Side-chain substitutions in a minibinder designed against a DUF1566 domain-containing protein

The target is a DUF1566 domain-containing protein from Burkholderiales, and the sequence used may represent one domain of it. The site lies on a set of strands rich in aromatic residues, together with the neighboring loops. The binder is a helical protein of 70 residues. All structures and effects on binding described here are computer predictions, not measurements.

Target sequence: MTTITLESIKTEHNRLAEVIAAFEVQIKEKRLFSLPEAEIDLNDGEHYAGIIIGKDGASSHHLILLSGEAEEITWANAVEWAVKAGGELPTRREQALLYANLKEQFKPNWYWSCEQHAAHSDYAWCQYFDNGYQINSYKSAALRARAVRRLIIL

Starting binder sequence: MKKEILEKLKKRFPKIDIEEAEEFVKENPSKLLKNFDEIIEFLGPEFMELPPEDQNLIFGAFYLSKYGED

Here is the predicted structure of the unmutated complex.
């Protein structure tokens, strides 16, 4: 049986400190992408669409497709409709994710995004859910709309 | 609008009238996207690189040529 001494304790403490320091160097050299564990309650008719990676310091978020849709609605009315539905119109990046993962939840038709054209106030972006193309349409056009909600990933 | 695209449209629709389309698109915005698949097949994916003004004029002209003539 090894006699426990202050010296032996100090030796083991220093060894562990060296191992900890080495481990800290090791993880600093890795390129890690980490996501926190999440459980997301989905209401009836909601669908999980995936994660939107934040850009330029913006937070990433989970994207959830809400139930219901508007079938013939102008852009300004669609923006307001989506808020009343408990969400917002999707961005173009969000529409691309919806197309990739949840295409079957949409008609093969044009759906409004929340994004206006940068230079021409009469246009907003929309996506064709048959093939995923995105184009500008006059805001006065009557297109379809669906709403999303976002859960920020801290 | 690119002359090449206008020539392709005139080949398919000899009576096409771009000036008429300019007024049509402002009055009939909900009709413009109806023929998107046919336009992409006809003009090719480079259509998507056009300015939105040209895209909407093409949609309008295509609609008028397909449905507006006897």
């Amino acid at each position: 049986m090894t006699t426990i001494t202050l010296e032996s304790i100090k030796t083991e403490h220093n060894r562990l400190a060296e191992v900890i320091a080495a481990f800290e160097v090791q993880i600093k050299e890795k390129r890690l992408f980490s996501l926190p564990e999440a459980e997301i309650d989905l209401n009836d008719g909601e669908h999980y669409a995936g994660i939107i990676i934040g850009k330029d310091g913006a937070s990433s978020h989970h994207l959830i497709l809400l139930s219901g849709e508007a079938e013939e609605i102008t852009w300004a009315n669609a923006v307001e409709w989506a808020v009343k539905a408990g969400g917002e119109l999707p961005t173009r990046r969000e529409q691309a994710l919806l197309y990739a993962n949840l295409k079957e939840q949409f008609k093969p038709n044009w759906y409004w995004s929340c994004e206006q054209h940068a230079a021409h106030s009469d246009y907003a972006w929309c996506q064709y859910f048959d093939n995923g193309y995105q184009i500008n349409s006059y805001k006065s056009a009557a297109l379809r709309a669906r709403a999303v909600r976002r859960l920020i990933i801290l | 609008m690119k002359k090449e695209i206008l020539e392709k449209l005139k080949k398919r629709f000899p009576k096409i009238d771009i000036e008429e389309a300019e007024e049509f698109v402002k009055e009939n915005p909900s009709k413009l996207l109806k023929n998107f698949d046919e336009i992409i097949e006809f003009l090719g994916p480079e259509f998507m690189e056009l300015p939105p003004e040209d895209q909407n004029l093409i949609f309008g002209a295509f609609y008028l040529s397909k449905y507006g003539e006897d």

On the target, the strands supply Trp110, Tyr123, Cys126, Tyr128 and the stretch from Tyr133 to Tyr138, while the loops supply His117, Asp130, Asn131 and Ser140 to Leu143. The binder faces them mainly with helices 3 and 5, with additional contacts from helices 2 and 4. Each round alters the parent sequence, meaning the best design so far, and is compared with it. Substituted residues always belong to the binder.

Round 1 changes Glu53 to Gly in helix 5, where the glutamate only grazes the target's His120 and Tyr123. The variant comes out behind in the prediction, and the parent sequence stays. Gly53 retains just a faint contact with Tyr123. Since little contact is lost, the cost may lie in the helix itself, which glycine's flexible backbone tends to destabilize.

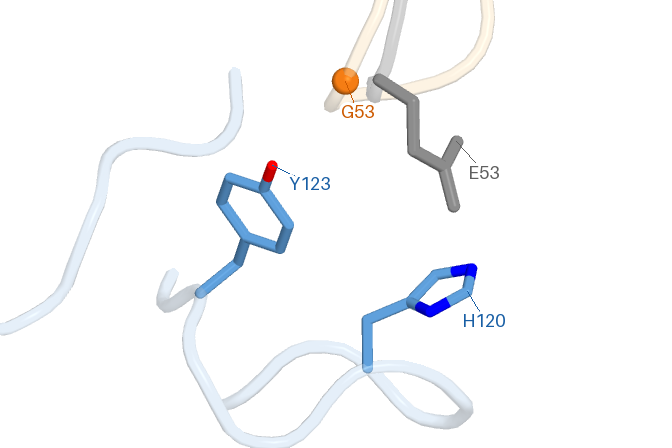
Glu53 to Gly near the target's His120 and Tyr123, with the old side chain in gray, the new one in orange and target residues in blue. Only one of the repeated predictions is pictured each time, with dashes for its possible hydrogen bonds; only those that persist from model to model count as bonds in the text.

Round 2 takes Pro52 to Tyr. This helix 5 proline rests against the target's His117, Tyr123 and Asn136. The predicted effect is strongly negative. Tyr52 still meets His117 and Tyr123, and it packs and hydrogen bonds with the target's His120, but it leaves Asn136, and the binder's Gln55 comes away from the target's Ile135. The compact proline probably fits here in a way that a large aromatic ring cannot, even with an added hydrogen bond.

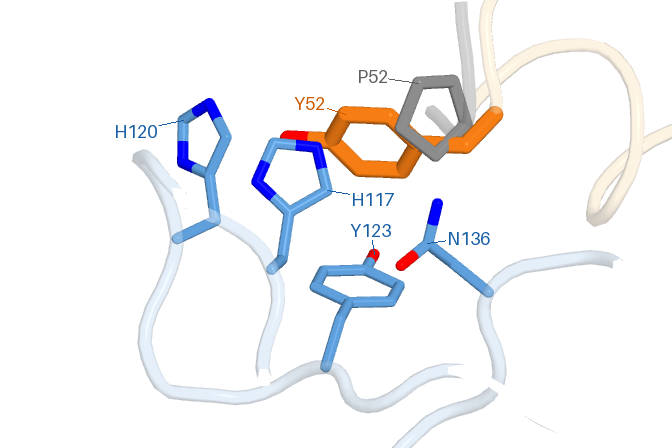
Pro52 to Tyr, shown with the target's His117, His120, Tyr123 and Asn136.

Round 3 substitutes Met48 to Glu in helix 4, where the methionine lies against the target's Tyr133. The calculation heavily disfavors the variant and finds no reliable binding arrangement for it. A likely reason is that the long, flexible, nonpolar methionine suits this surface, whereas a carboxylate is costly to remove from water.

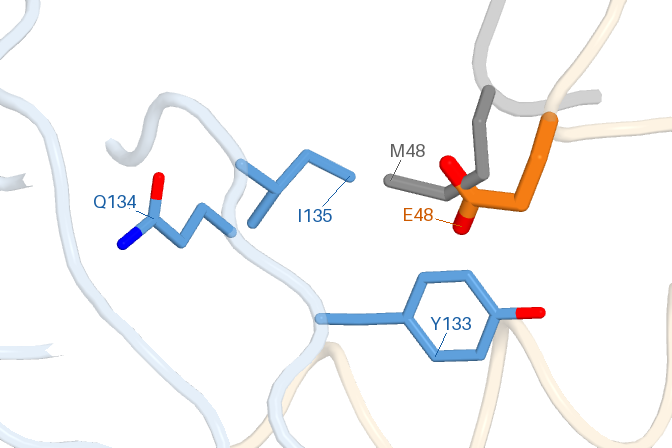
Met48 to Glu, overlaid on the parent's pose beside the target's Tyr133, Gln134 and Ile135.

In round 4 the substitution is Gln55 to Ser, at a helix 5 position that contacts the target's Ile135. It is expected to hurt considerably, and the binder can no longer be placed with confidence. Serine may be too short to fill the space that glutamine occupies, and it is also less inclined to form a helix.

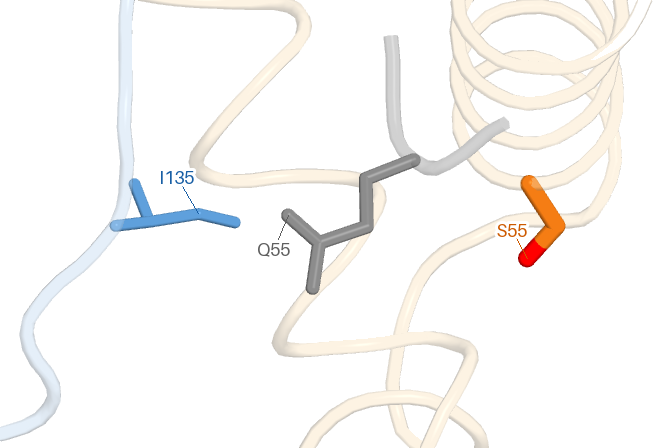
Gln55 to Ser, superimposed on the parent's pose next to the target's Ile135.

Round 5 combines Leu32 to Phe in helix 3 with Pro45 to Met in helix 4. The leucine packs against the target's Tyr138, and the proline brushes its Tyr133. The pair underperforms in silico by a wide margin. Met45 settles onto Tyr133, but Phe32 hardly reaches Tyr138. Elsewhere, the binder's Pro29 loses Tyr138 and its Gln55 loses Ile135, while its Phe36 gains contact with the target's Asn131 and its Asn56 hydrogen bonds to the backbone of the target's Asn136. Looser packing around Tyr138 is a plausible cause, although the two substitutions cannot be separated.

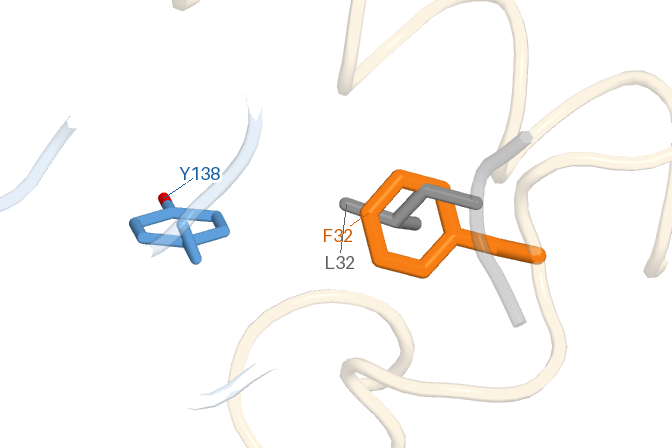
Leu32 to Phe beside the target's Tyr138.

Round 6 changes Phe59 to Asn, at a site in helix 5 where the ring covers the target's Ile135. This variant falls far behind in the prediction, with no dependable model of the complex. Isoleucine offers no hydrogen bonding partner on its side chain, so a small polar amide is presumably a poor replacement for a broad hydrophobic ring.

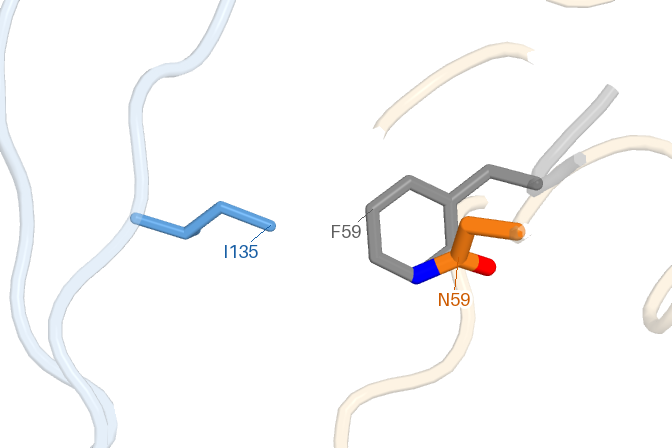
Phe59 to Asn with the target's Ile135.

Round 7 pairs Pro29 to Ile with Leu32 to Gln, both in helix 3. Each original residue touches the target's Tyr138, and the proline also meets Ser140 and Ala141 in the adjoining loop. The predicted effect is large and negative, and the binder's position becomes uncertain. Glutamine brings polarity to a nonpolar contact, and isoleucine lacks the ring that shapes the backbone at position 29. Either change could be responsible.

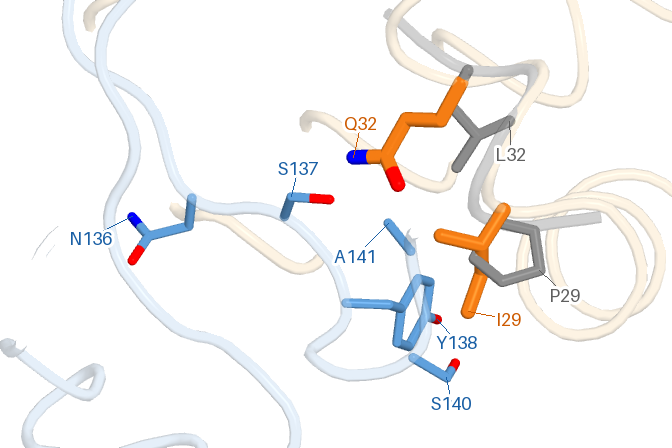
Pro29 to Ile and Leu32 to Gln, with target residues including Tyr138, Ser140 and Ala141.

Round 8 makes the substitution Phe36 to Ile. From helix 3, the phenylalanine reaches the target's Trp110, Tyr128 and Tyr133. The calculation strongly disfavors the change. Ile36 keeps Trp110 and Tyr133 but falls short of Tyr128. The binder's Asn56 gains a hydrogen bond to the backbone of the target's Asn136, and its Gln55 loses Ile135. Hydrophobicity alone seems insufficient here, and spanning this aromatic cluster probably takes the length and flat face of a ring.

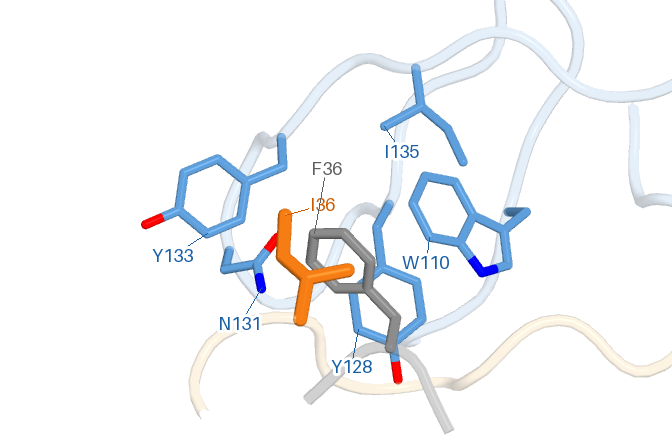
Phe36 to Ile among the target's Trp110, Tyr128 and Tyr133.

Round 9 introduces Leu32 to Asn together with Phe47 to Ser. The leucine sits on the target's Tyr138, while the phenylalanine, in helix 4, makes only slight contact with the target's Ile135. The variant badly underperforms in silico and yields no trustworthy pose. Both substitutions trade a hydrophobic side chain for a smaller polar one, which could weaken the interface, the binder's own core, or both.

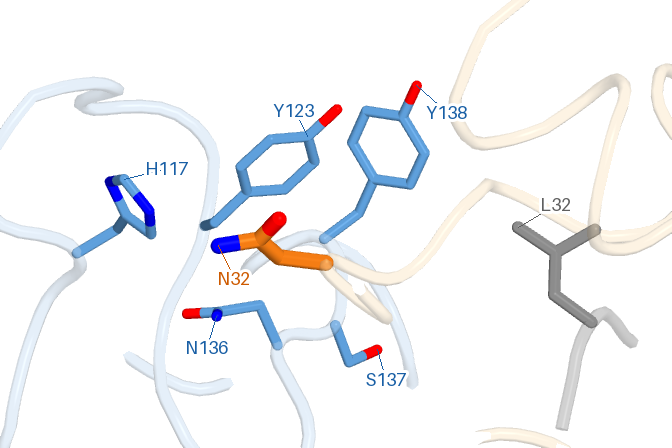
Leu32 to Asn, placed on the parent's pose near the target's Asn136, Ser137 and Tyr138.

Round 10 tests Leu33 to Tyr with Ile40 to Trp, both in helix 3. The leucine contacts the target's Trp110 and Leu143, and the isoleucine skims its Tyr133. Together they are expected to hurt a great deal, and no convincing complex is obtained. Adding two bulky rings to the same helix may crowd the interface, though the result does not show whether one alone would fit.

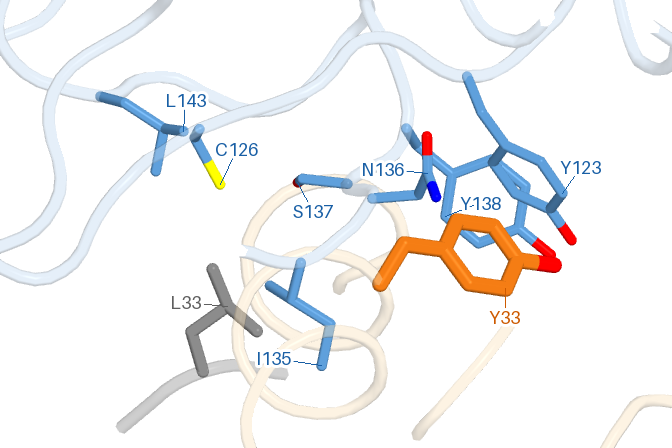
Leu33 to Tyr, overlaid on the parent's pose with target residues including Cys126, Ile135, Ser137 and Leu143.

Round 11 applies Leu33 to Met and Pro52 to Asp. In the parent sequence, the leucine lies against the target's Trp110 and Leu143, and the proline against its His117, Tyr123 and Asn136. The variant comes out behind in the prediction. Met33 keeps the leucine's partners, extends to the target's Ile135 and Ser137, and forms a backbone hydrogen bond with Trp110. Asp52 hydrogen bonds to His117 and stays on Tyr123, but gives up Asn136. The binder's Ile40 now packs against Tyr133 and its Asn56 hydrogen bonds to Tyr123, while its Gln55 leaves Ile135. These gains do not explain the outcome. Losing the proline's fit would be consistent with round 2, but Met33 may also contribute.

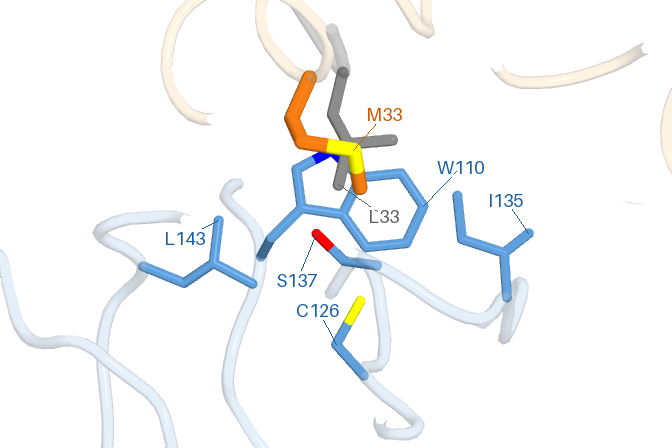
Leu33 to Met with the target's Trp110, Ile135, Ser137 and Leu143.

Round 12 changes Phe47 to Tyr, adding a hydroxyl to the ring that lightly touches the target's Ile135. The predicted effect is severely negative, leaving the binding mode unresolved. So slight a contact does not account for this. Taken with round 9, the result suggests that Phe47 may occupy a nonpolar space that supports the binder's fold and accepts a hydroxyl poorly.

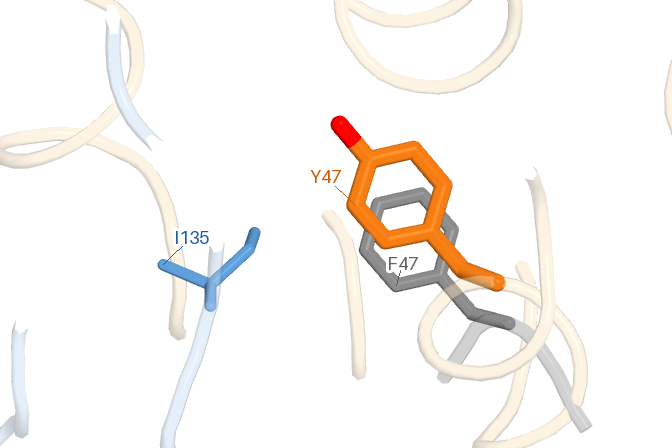
Phe47 to Tyr near the target's Ile135.

Round 13 substitutes Phe36 to Thr, again at the ring that meets the target's Trp110, Tyr128 and Tyr133. The variant trails far behind in the prediction. Thr36 holds on to Trp110 alone, although the binder's Ile40 comes to rest on Tyr133. As with isoleucine in round 8, a short, branched side chain appears unable to bridge the aromatic cluster. The starting design is still the parent sequence.

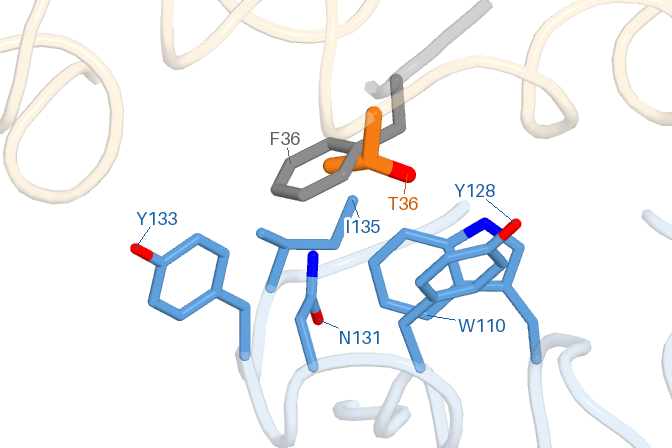
Phe36 to Thr, shown against the target's Trp110, Tyr128 and Tyr133.

Round 14 combines Ile40 to Met with Glu53 to Val. Both original residues make marginal contacts, the isoleucine with the target's Tyr133 and the glutamate with its His120 and Tyr123. The pair outperforms the parent sequence in silico, and both substitutions are carried forward. Met40 packs against Tyr133, and Val53 against Tyr123. Methionine's longer, unbranched chain plausibly reaches the ring more easily, and valine offers a nonpolar surface to the other tyrosine, but this round cannot divide the credit between them.

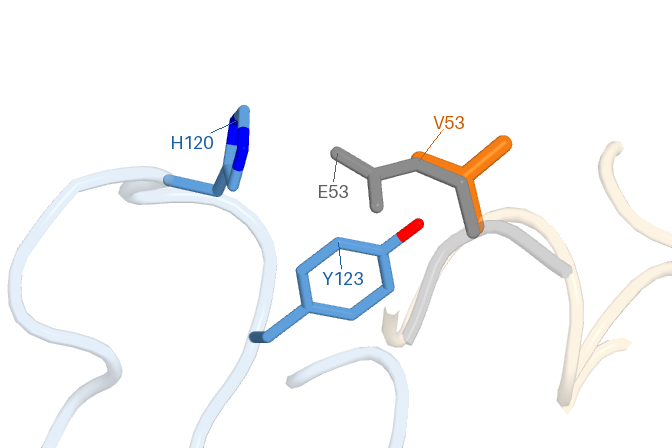
Glu53 to Val beside the target's His120 and Tyr123.

Round 15 makes Ser30 to Thr and Met48 to Val in the new parent sequence. The serine, in helix 3, hydrogen bonds to the backbone of the target's Ala142, and the methionine contacts the target's Tyr133. The calculation disfavors the combination sharply and cannot settle on a bound position. Valine is nonpolar but short, so this result and round 3 would both fit a need for nonpolar reach at position 48. A contribution from Thr30 cannot be excluded.

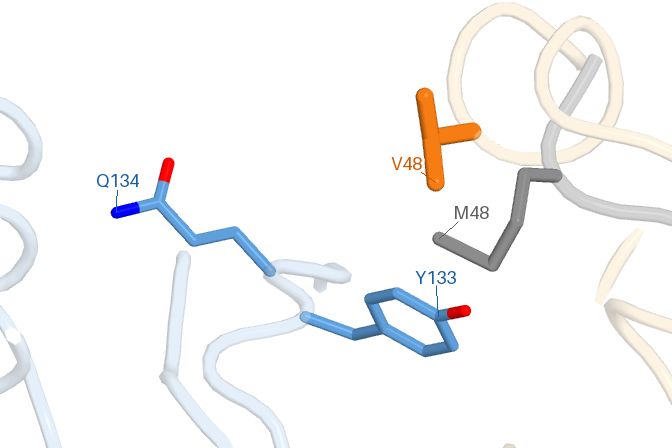
Met48 to Val with the target's Tyr133 and Gln134.

Round 16 pairs Ser30 to Thr with Leu33 to Lys, altering the serine bonded to the backbone of the target's Ala142 and the leucine lying on its Trp110 and Leu143. The variant is expected to hurt binding substantially. Thr30 preserves the hydrogen bond. Lys33 packs against Trp110 and the target's Ser137 and hydrogen bonds to the backbone of its Asn136, but loses Leu143. Placing a charge in a largely hydrophobic spot is a likely cost, yet Thr30 is never tested alone and may share the blame.

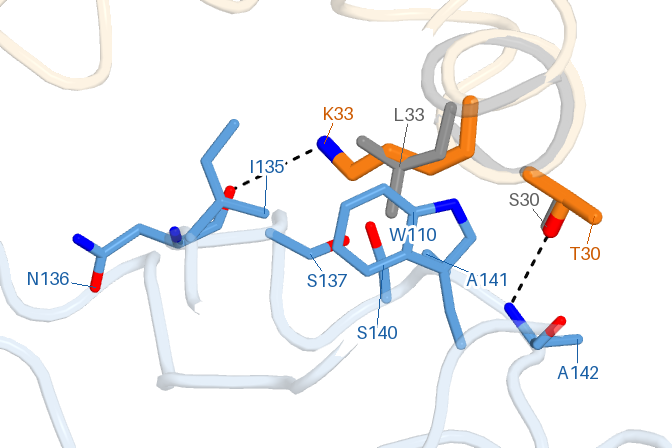
Leu33 to Lys and Ser30 to Thr, with target residues including Trp110, Asn136, Ser137 and Ala142.

Round 17 introduces Val25 to Tyr in helix 2 and Pro29 to Tyr in helix 3. Both original residues contact the target's Tyr138, with the proline also touching its Ser140 and Ala141. The variant underperforms markedly in silico, and its placement on the target is unreliable. Two large rings may not fit where compact side chains surround Tyr138, and, as in round 7, the proline's backbone constraint is lost. The individual effects are unknown.

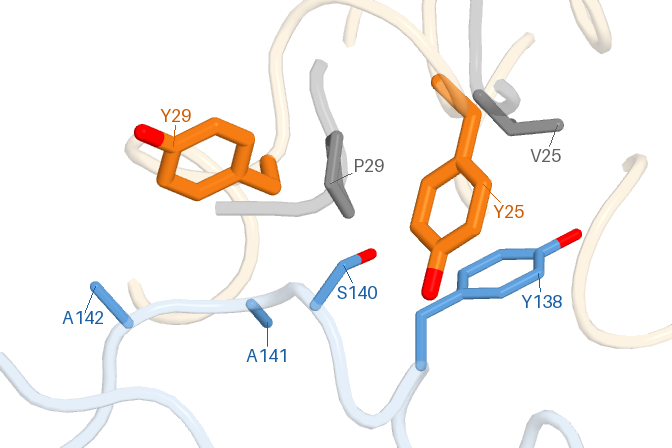
Pro29 to Tyr and Val25 to Tyr, superimposed on the parent's pose with the target's Tyr138, Ser140, Ala141 and Ala142.

Round 18 changes Pro45 to Glu in helix 4. In the current parent sequence, this proline has no persistent contact with the target. The predicted effect is positive, and Glu45 is retained. The glutamate both packs against the target's Tyr133 and hydrogen bonds to it, plausibly using its methylene groups for the ring and its carboxylate for the hydroxyl. Met45 also reached this tyrosine in round 5, but it could not offer the same polar interaction and was accompanied by Phe32. The contrast with Glu48 in round 3 suggests that a charge near Tyr133 is useful only when suitably placed.

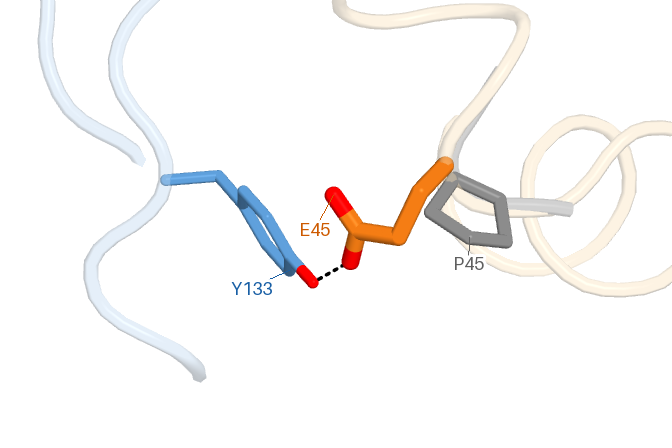
Pro45 to Glu next to the target's Tyr133.

Round 19 takes Val53 to Asp. With Glu45 present, the valine has only a glancing contact with the target's Tyr123. The variant comes out about level in the prediction, so the parent sequence keeps its valine. Asp53 forms a hydrogen bond to Tyr123, whose benefit may be offset by the cost of shedding water. Position 53 thus seems to tolerate either polar or nonpolar side chains, though glycine was disfavored. This hints, without proving it, that Met40 mattered more in round 14.

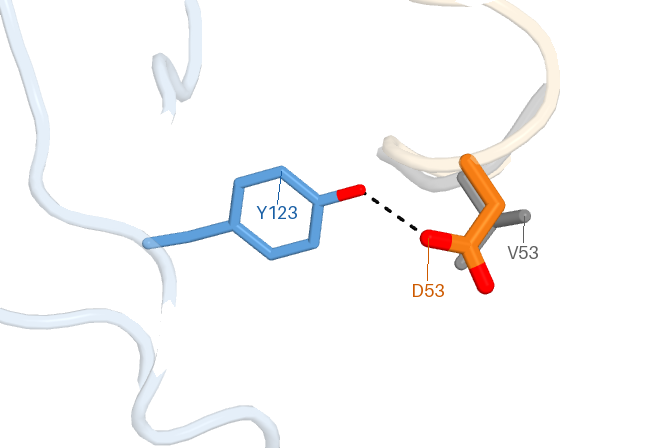
Val53 to Asp with the target's Tyr123.

The best design overall is that of round 18, carrying Ile40 to Met, Pro45 to Glu and Glu53 to Val. It comes out ahead of the starting design in the prediction, and its interface is modelled with confidence.

Final binder sequence: MKKEILEKLKKRFPKIDIEEAEEFVKENPSKLLKNFDEIMEFLGEEFMELPPVDQNLIFGAFYLSKYGED

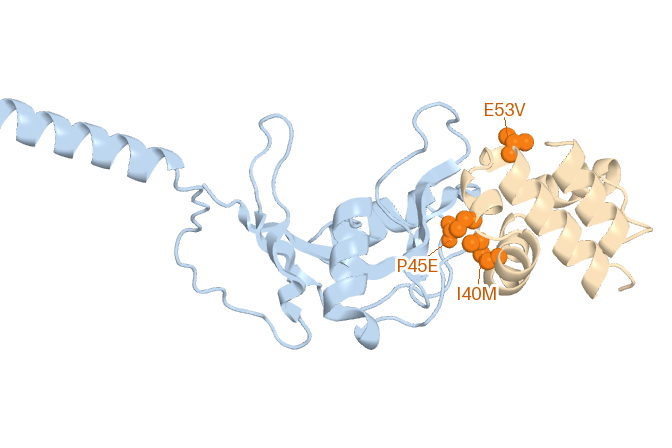
The whole final complex, with the target in pale blue, the binder in pale orange and the side chains that differ from the start as orange spheres.

The predictions favor a binder that covers this target's aromatic and aliphatic side chains with closely fitting nonpolar groups. Phe36 spans the target's Trp110, Tyr128 and Tyr133, and appears to need its ring. Leu33 meets the target's Trp110, Ile135 and Leu143, with Phe59 and Met48 also covering Ile135. The target's Tyr133 is where the retained changes concentrate, favoring long, flexible side chains in the binder's Met40 and Met48 and a hydrogen bond from its Glu45. Around the target's Tyr138, the favored designs keep the binder's compact Val25, Pro29 and Leu32, although these were changed only in pairs. Pro52 fits against the target's His117, Tyr123 and Asn136, while the binder's Ser30 and Asn56 hydrogen bond to the target backbone at Ala142 and Asn136, respectively.

The predictions also favor keeping the binder's Phe47 and Gln55, even though neither is a prominent contact in the final model. They argue against shrinking Phe36, putting polar or charged groups at the hydrophobic contacts, adding bulky rings in place of compact residues, and placing glycine at position 53. The binder's Asp37 remains close to the like-charged Asp130 of the target, a possible liability that is untested. New hydrogen bonds appear in several disfavored variants, so the predictions favor adding them where the existing packing is preserved.